Biochemist: The target is a MarR family winged helix-turn-helix transcriptional regulator from Limosilactobacillus, and the design is a 64-residue minibinder.

The target sequence is: MTYLDQWFVYTNRQLAMKKEIEQAIQRVEGSTLTLNEFLLLYFLDQTADHRIMQNDLQDKLHLSASAVSRMITKLEAKDCGVIEKVACSTDKRATYIVLTTRGEELLKNVLQEVEVSLAKYKDFLK

The starting binder is: SAIEELQAAFAEAKAQGLIEPSQDEDFKKRMTAYDGSDDPKQKQMLLMAAMNALKRYLKEKANQ

Predicted structure:
């Protein structure tokens, strides 16, 4: 097996897992999340403060400021309501993004489904 | 135990004709994932996902 053949095996496995995660997100009732929107919620949950500034999301998601801004607008909108903005007390121009109660519940349900989808890859993921 | 109660509830639903063949296969995959985990937190996540799946199966049948 050549190095290119091995690279192809790893790449196909990654694409398969990505598709499984996307399908898991869609199985959760009330979820309209894209993969990147799910990852945004995940990173919020993983921070010690459960809050993050927009620039930190750009770095974590490897996305432009405009792409992150559009996702925040969608996720904050009344019909979604899974995140909200909170003012930074020490810098009024800075805004943190936090999960709402609805967002926490949605993320919990999606994480549970994602765990199912990734279980068949446990030997690759170890 | 919660896992035994879930399996009993699924078996009852299946006996009543409320479970499609694809849902039966889905539930088997979920039980395999649950049985294959050694981590209590992960097992709880897999259990909760399976409980939600059973609720979803029954909701789909009720909408027919």
């Amino acid at each position: 097996m050549t190095y290119l053949d091995q690279w192809f095996v790893y790449t196909n496995r990654q694409l398969a897992m990505k598709k499984e995660i996307e399908q898991a997100i869609q199985r959760v009732e009330g979820s309209t999340l894209t993969l990147n929107e799910f990852l945004l919620l995940y990173f919020l949950d993983q921070t010690a403060d459960h809050r993050i500034m927009q620039n930190d999301l750009q770095d974590k998601l490897h996305l432009s400021a405009s792409a992150v801004s559009r996702m925040i607008t969608k996720l904050e909108a009344k019909d979604c309501g899974v995140i909200e903005k909170v003012a930074c007390s020490t810098d009024k121009r800075a805004t943190y993004i936090v999960l709402t109660t609805r967002g926490e519940e949605l993320l919990k349900n999606v994480l549970q489904e994602v765990e199912v989808s990734l279980a068949k890859y446990k030997d690759f993921l170890k | 135990s919660a896992i035994e109660e879930l399996q009993a509830a699924f078996a009852e639903a299946k006996a009543q004709g409320l479970i499609e063949p694809s849902q039966d296969e889905d539930f088997k995959k979920r039980m395999t994932a649950y049985d294959g985990s050694d981590d209590p937190k992960q097992k709880q996540m897999l259990l909760m996902a399976a409980m939600n799946a059973l609720k979803r199966y029954l909701k789909e049948k009720a909408n027919q």

Where do they meet?

Structural biologist: Mainly along a helical stretch of the target from N109 to K122, plus its R27 and loop residue E29. Every structure and effect on binding here is a computational prediction, with nothing measured. The binder's helix 3 lies against target L111, Q112, E115 and V116, while its helix 2 reaches target E113 and K122. Each round makes swaps in the parent sequence, the best binder so far.

Biochemist: Does L46Y weaken or strengthen binding to the target?

Structural biologist: It weakens predicted binding greatly. Binder L46, on helix 3, rests against target E115 and V116, and with tyrosine there is no reliable placement of the binder. The larger ring may be hard to accommodate in this particular sequence.

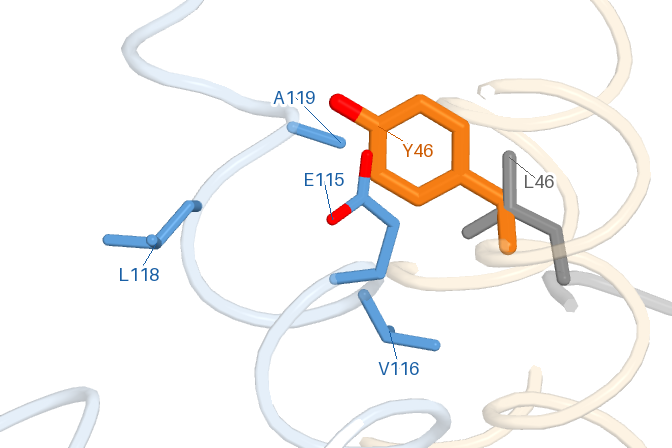
L46Y laid onto the parent pose near target E115 and V116, with the old side chain gray, the new one orange and target residues blue. Dashes in these pictures mark polar contacts in a single prediction; only those that persist from model to model count as bonds in the text.

Biochemist: Say we put R30Y and M48T into the binder. Gain, loss, or no real change?

Structural biologist: A large predicted loss. Binder R30, on helix 2, forms a salt bridge with target E113 and leans on V116, despite the like charge of target R27 nearby. Binder M48, on helix 3, touches target Q112. Losing the charge or shortening the methionine could explain why no convincing complex emerges.

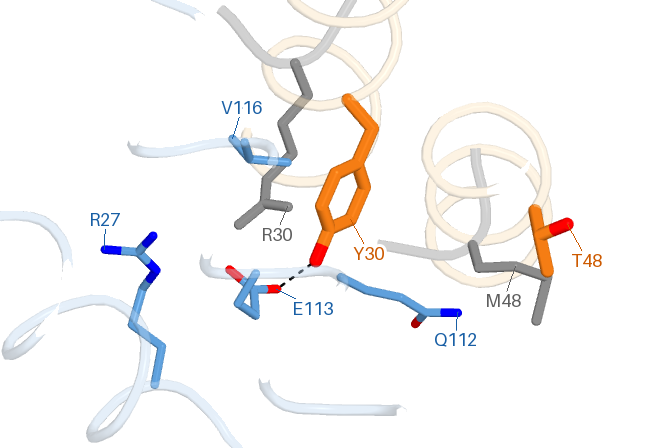
R30Y and M48T with target R27, Q112, E113 and V116.

Biochemist: Is the variant with A49Q and N52D an upgrade or a downgrade?

Structural biologist: A steep downgrade, as modelled. On binder helix 3, A49 sits against target Q112, and N52 grazes target N109 and Q112. The variant's position is uncertain. Glutamine may crowd a space suited to alanine, or aspartate may be unwelcome near an acidic surface.

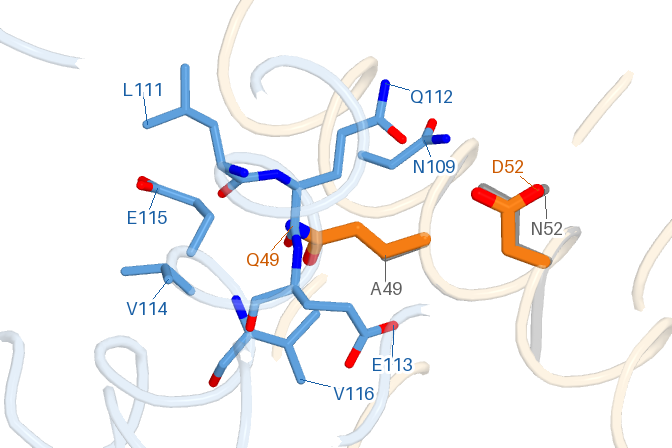
A49Q and N52D laid onto the parent pose near target N109, Q112 and E113.

Biochemist: Do G36N and A49P weaken or strengthen binding?

Structural biologist: They are predicted to weaken it sharply. Binder G36, on helix 2, hydrogen-bonds through its backbone to target K122, and A49 meets target Q112. The variant has no dependable pose. Proline tends to disrupt helices, which makes it a suspect, but the swaps can't be separated.

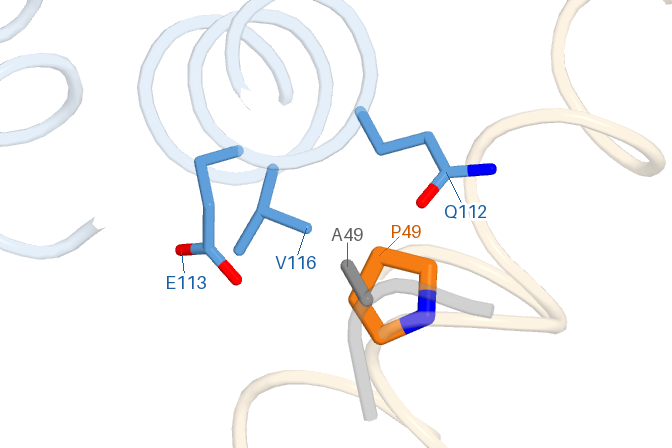
A49P with target Q112, E113 and V116.

Biochemist: Suppose we introduce R30F and Y57F. Gain or loss?

Structural biologist: A heavy computed loss, with no settled arrangement on the target. Phenylalanine cannot replace the salt bridge from binder R30 to target E113. Binder Y57, on helix 3, has no consistent target contact, though its hydroxyl could matter within the binder.

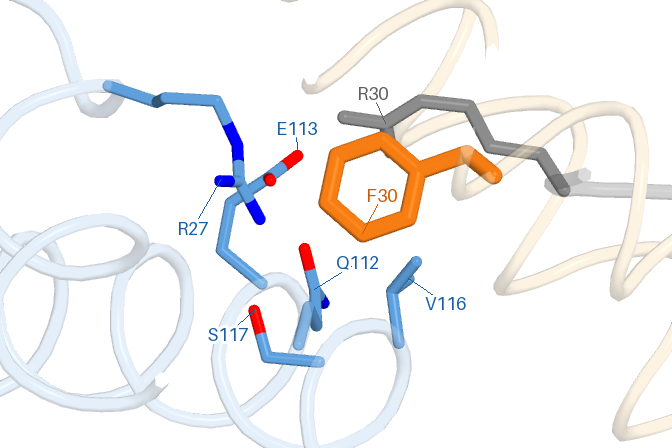
R30F laid onto the parent pose near target R27, E113 and V116.

Biochemist: M45Y with A49Y: upgrade or downgrade?

Structural biologist: A major predicted downgrade. Binder M45, on helix 3, lies across target L111, Q112 and E115, and binder A49 meets the same Q112 one turn later. Two bulky rings may hold the helices apart, although the variant's placement is too uncertain to show that.

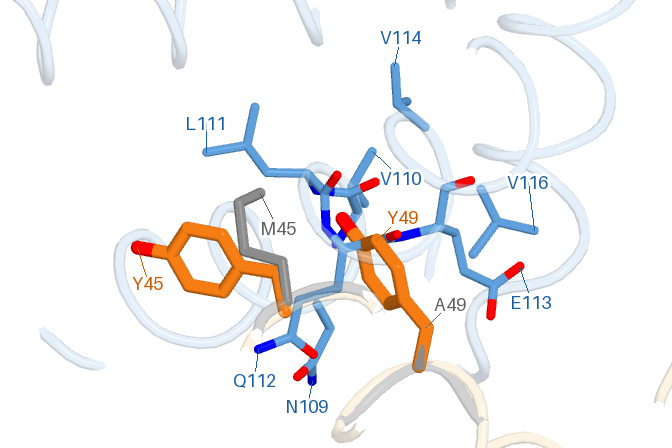
M45Y and A49Y laid onto the parent pose near target L111, Q112 and V116.

Biochemist: Is binding weaker or stronger with R30M and A33R?

Structural biologist: Much weaker in the prediction, with no credible docking. Methionine keeps a long side chain but has no charge to pair with target E113. Binder A33, also on helix 2, only brushes target A119, and an arginine there apparently doesn't make up for the one removed.

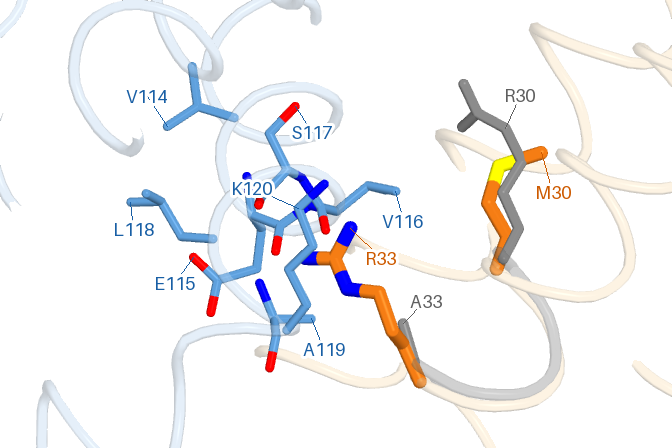
R30M and A33R laid onto the parent pose near target V116, A119 and K120.

Biochemist: Say we make Q42R and L46N. Gain, loss, or neither?

Structural biologist: A large modelled loss. Binder Q42, on helix 3, touches and hydrogen-bonds to target E115. Arginine could in principle pair with that glutamate, yet the binder finds no clear position. Asparagine at binder position 46 is more polar than leucine and may cover target V116 poorly.

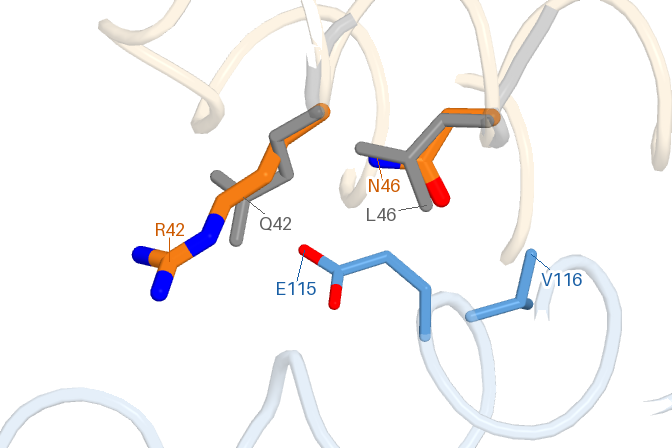
Q42R and L46N with target E115 and V116.

Biochemist: Is A50G an upgrade or a downgrade?

Structural biologist: A predicted upgrade, so it enters the parent sequence. Neither alanine nor glycine at this position on binder helix 3 keeps contact with the target, so its contacts don't explain the gain. Glycine usually destabilizes helices, but removing a methyl group might let this one settle differently.

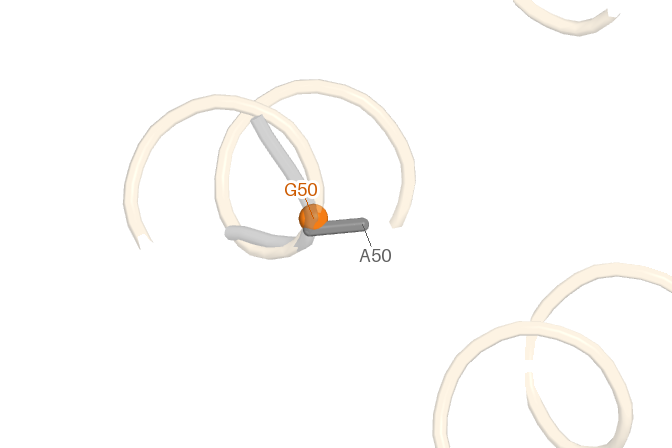
A50G, with no target residue close enough to be drawn.

Biochemist: On that background, do K41E and K59D weaken or strengthen binding?

Structural biologist: They weaken computed binding severely and leave the pose unresolved. Both reverse charges on binder helix 3. K41 has no lasting target contact, but K59 forms a salt bridge with target E29. Aspartate there would face a like charge, a plausible contributor.

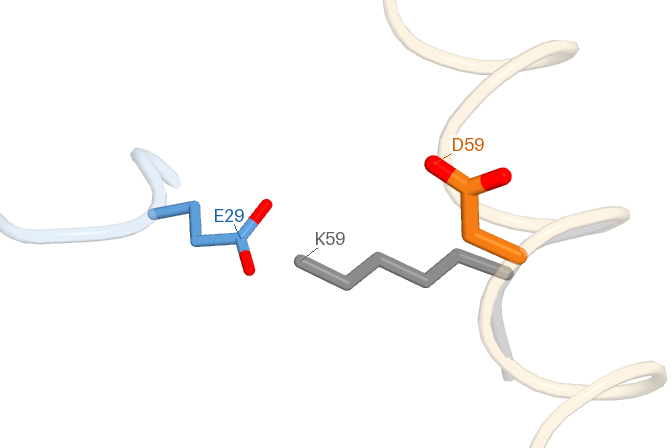
K59D with target E29.

Biochemist: Would M45I bring a gain, a loss, or no real change?

Structural biologist: A predicted loss. Isoleucine still meets target Q112 and E115 but loses methionine's contact with target L111. Both are hydrophobic, so reach and flexibility seem to matter here.

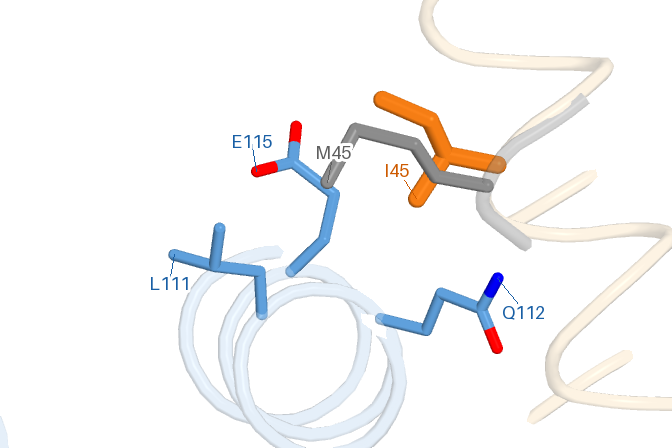
M45I with target L111, Q112 and E115.

Biochemist: Is R30A with L46I a step up or down?

Structural biologist: A long step down, as predicted, with no trustworthy pose. Alanine removes both the charge that pairs with target E113 and the chain that reaches V116. Isoleucine branches closer to the backbone than leucine, which may also alter the fit against target E115 and V116.

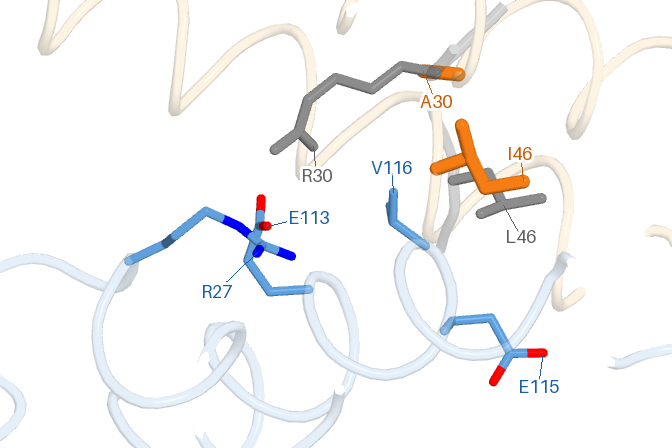
R30A and L46I laid onto the parent pose near target E113, E115 and V116.

Biochemist: Does N52V weaken or strengthen binding?

Structural biologist: It weakens computed binding. In the parent sequence carrying G50, binder N52 hydrogen-bonds to target Q112. Valine's side chain cannot make that bond and keeps no regular target contact, which probably accounts for the drop.

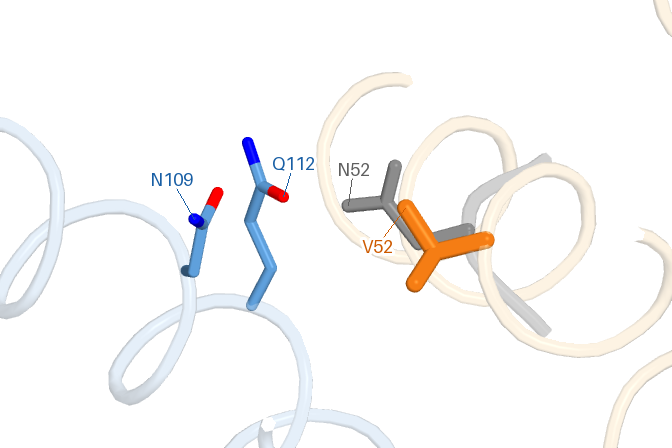
N52V with target N109 and Q112.

Biochemist: Say we make R30V alone. Gain, loss, or no real change?

Structural biologist: A large modelled loss, and the binder can't be placed reliably. This isolates binder position 30. Valine is short and neutral, so the result suggests that arginine's contacts with target E113 and V116 outweigh any repulsion from target R27.

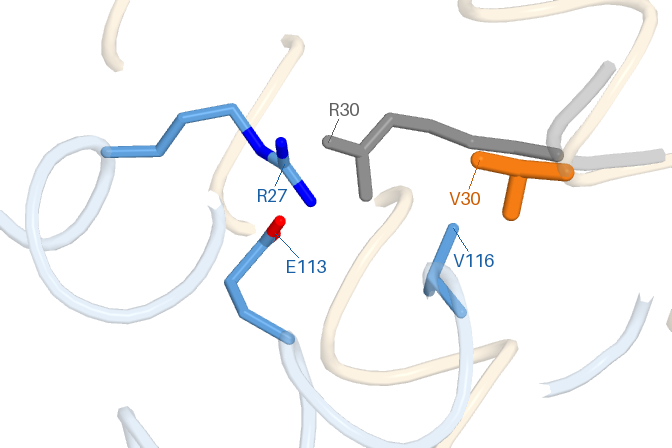
R30V laid onto the parent pose near target R27, E113 and V116.

Biochemist: Are Q42K and K59H together an upgrade or a downgrade?

Structural biologist: A predicted downgrade. Binder K42 still touches target E115 but lacks glutamine's hydrogen bond. Binder H59, shorter than lysine and mostly neutral, loses the salt bridge to target E29. Either loss could contribute.

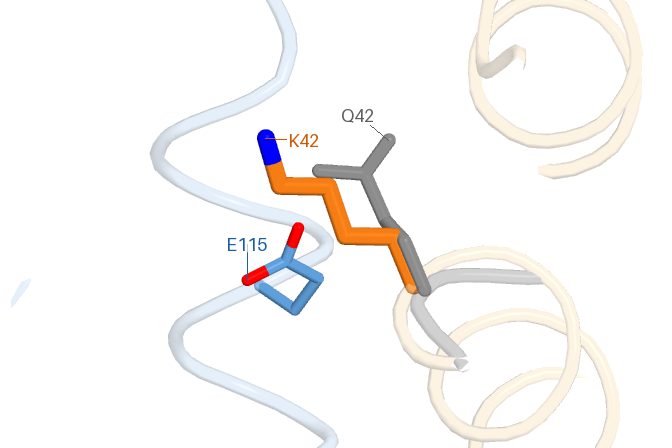
Q42K with target E115.

Biochemist: Do R30I and L46Y weaken or strengthen binding?

Structural biologist: They are expected to weaken it greatly, and no well-defined complex appears. Isoleucine cannot pair with target E113. Given the result for R30V, that may be enough, so we learn little about tyrosine against target E115 and V116.

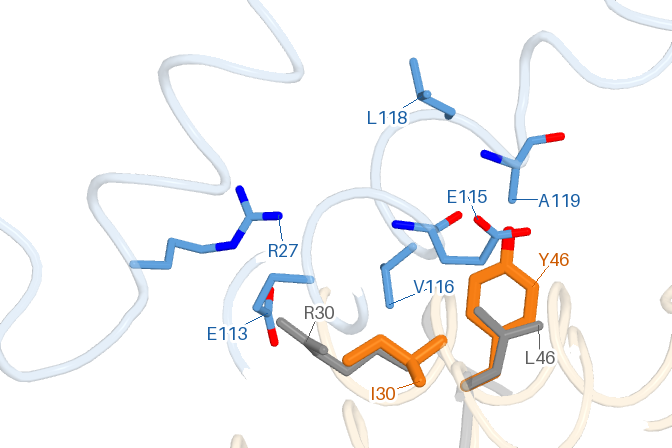
R30I and L46Y laid onto the parent pose near target E113, E115 and V116.

Biochemist: Say we introduce R30P and K59R. Gain, loss, or no real change?

Structural biologist: A large predicted loss, with the placement in doubt. Proline removes the charge facing target E113 and may distort binder helix 2. Arginine keeps a positive charge available for target E29, but its own effect is hidden in this pair.

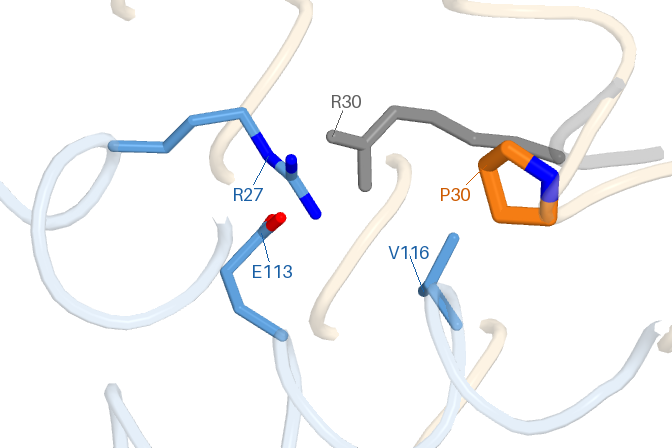
R30P laid onto the parent pose near target R27, E113 and V116.

Biochemist: Is L46Y with M51K an upgrade or a downgrade?

Structural biologist: A modelled upgrade, and both join the parent sequence. Binder Y46 rests on target E115 and V116, as leucine does, while position 51 on helix 3 has no persistent target contact either way. The hydrogen bonds from binder G36 to target K122 and from binder N52 to target Q112 drop out, so the contacts don't explain the gain. Since L46Y fares badly in the starting binder, G50, K51 or both may help accommodate the ring.

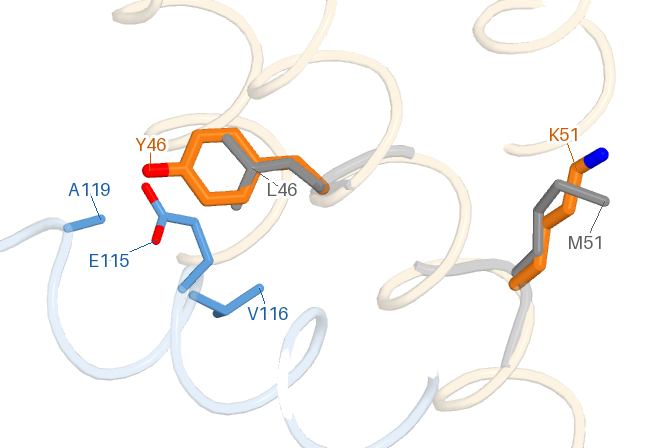
L46Y and M51K with target E115, V116 and A119.

Biochemist: Do K29M and D35N weaken or strengthen binding?

Structural biologist: They strengthen predicted binding, and both are kept. Each removes a charge from binder helix 2, at a position with no sustained target contact before or after. An indirect effect on that helix is possible, but neither swap can be credited alone.

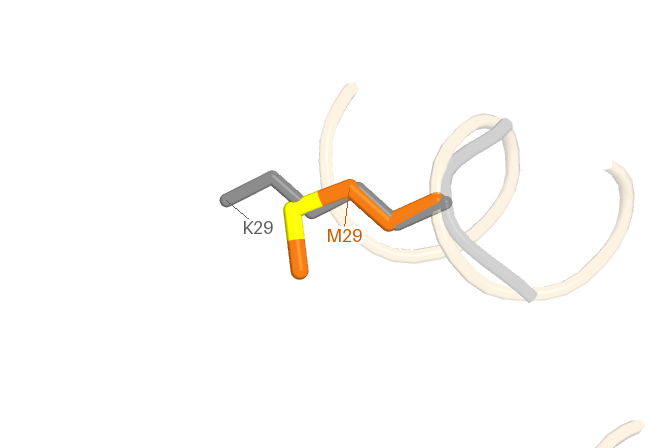
K29M, with no target residue close enough to be drawn.

Biochemist: Which design comes out best overall?

Structural biologist: The one carrying K29M, D35N, L46Y, A50G and M51K. It is predicted to bind far better than the start, with a confidently modelled interface. The backbone bond from binder G36 to target K122 is back, and binder R56, on helix 3, now touches target R27 and forms a salt bridge with target E113.

Its sequence is: SAIEELQAAFAEAKAQGLIEPSQDEDFKMRMTAYNGSDDPKQKQMYLMAGKNALKRYLKEKANQ

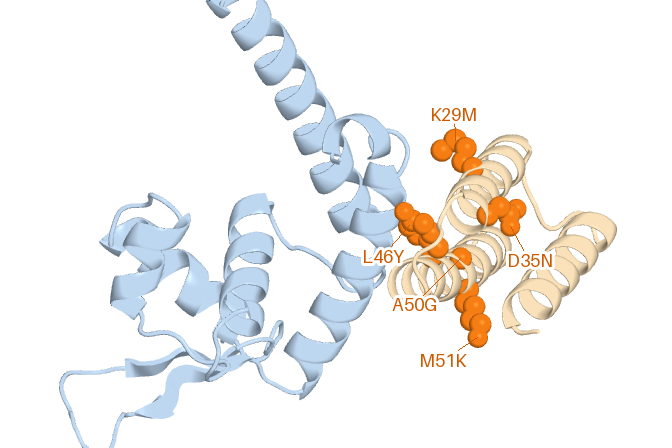
The whole final complex, with the target pale blue, the binder pale orange and side chains that differ from the start as orange spheres.

Biochemist: So what does this target want from a binder?

Structural biologist: The predictions favor positive binder side chains facing its glutamates: above all R30 at target E113, joined by R56, with K59 at target E29. Along the target helix, they favor a long, flexible M45 reaching target L111, Q42 hydrogen-bonding to target E115, and M48 and a small A49 against target Q112. Binder position 46 covers target E115 and V116 with leucine or, in a suitable background, tyrosine. Binder G36 offers its backbone to target K122, and position 52 does better with asparagine than valine.

They disfavor replacing binder R30 or putting isoleucine at 45. Less certainly, because the evidence comes from paired swaps, they also disfavor bulk at 49, losing the positive charge at 59, and proline in either contacting helix. Every predicted gain includes a swap with no steady target contact, so the predictions favor preserving the main contacts while varying the residues around them.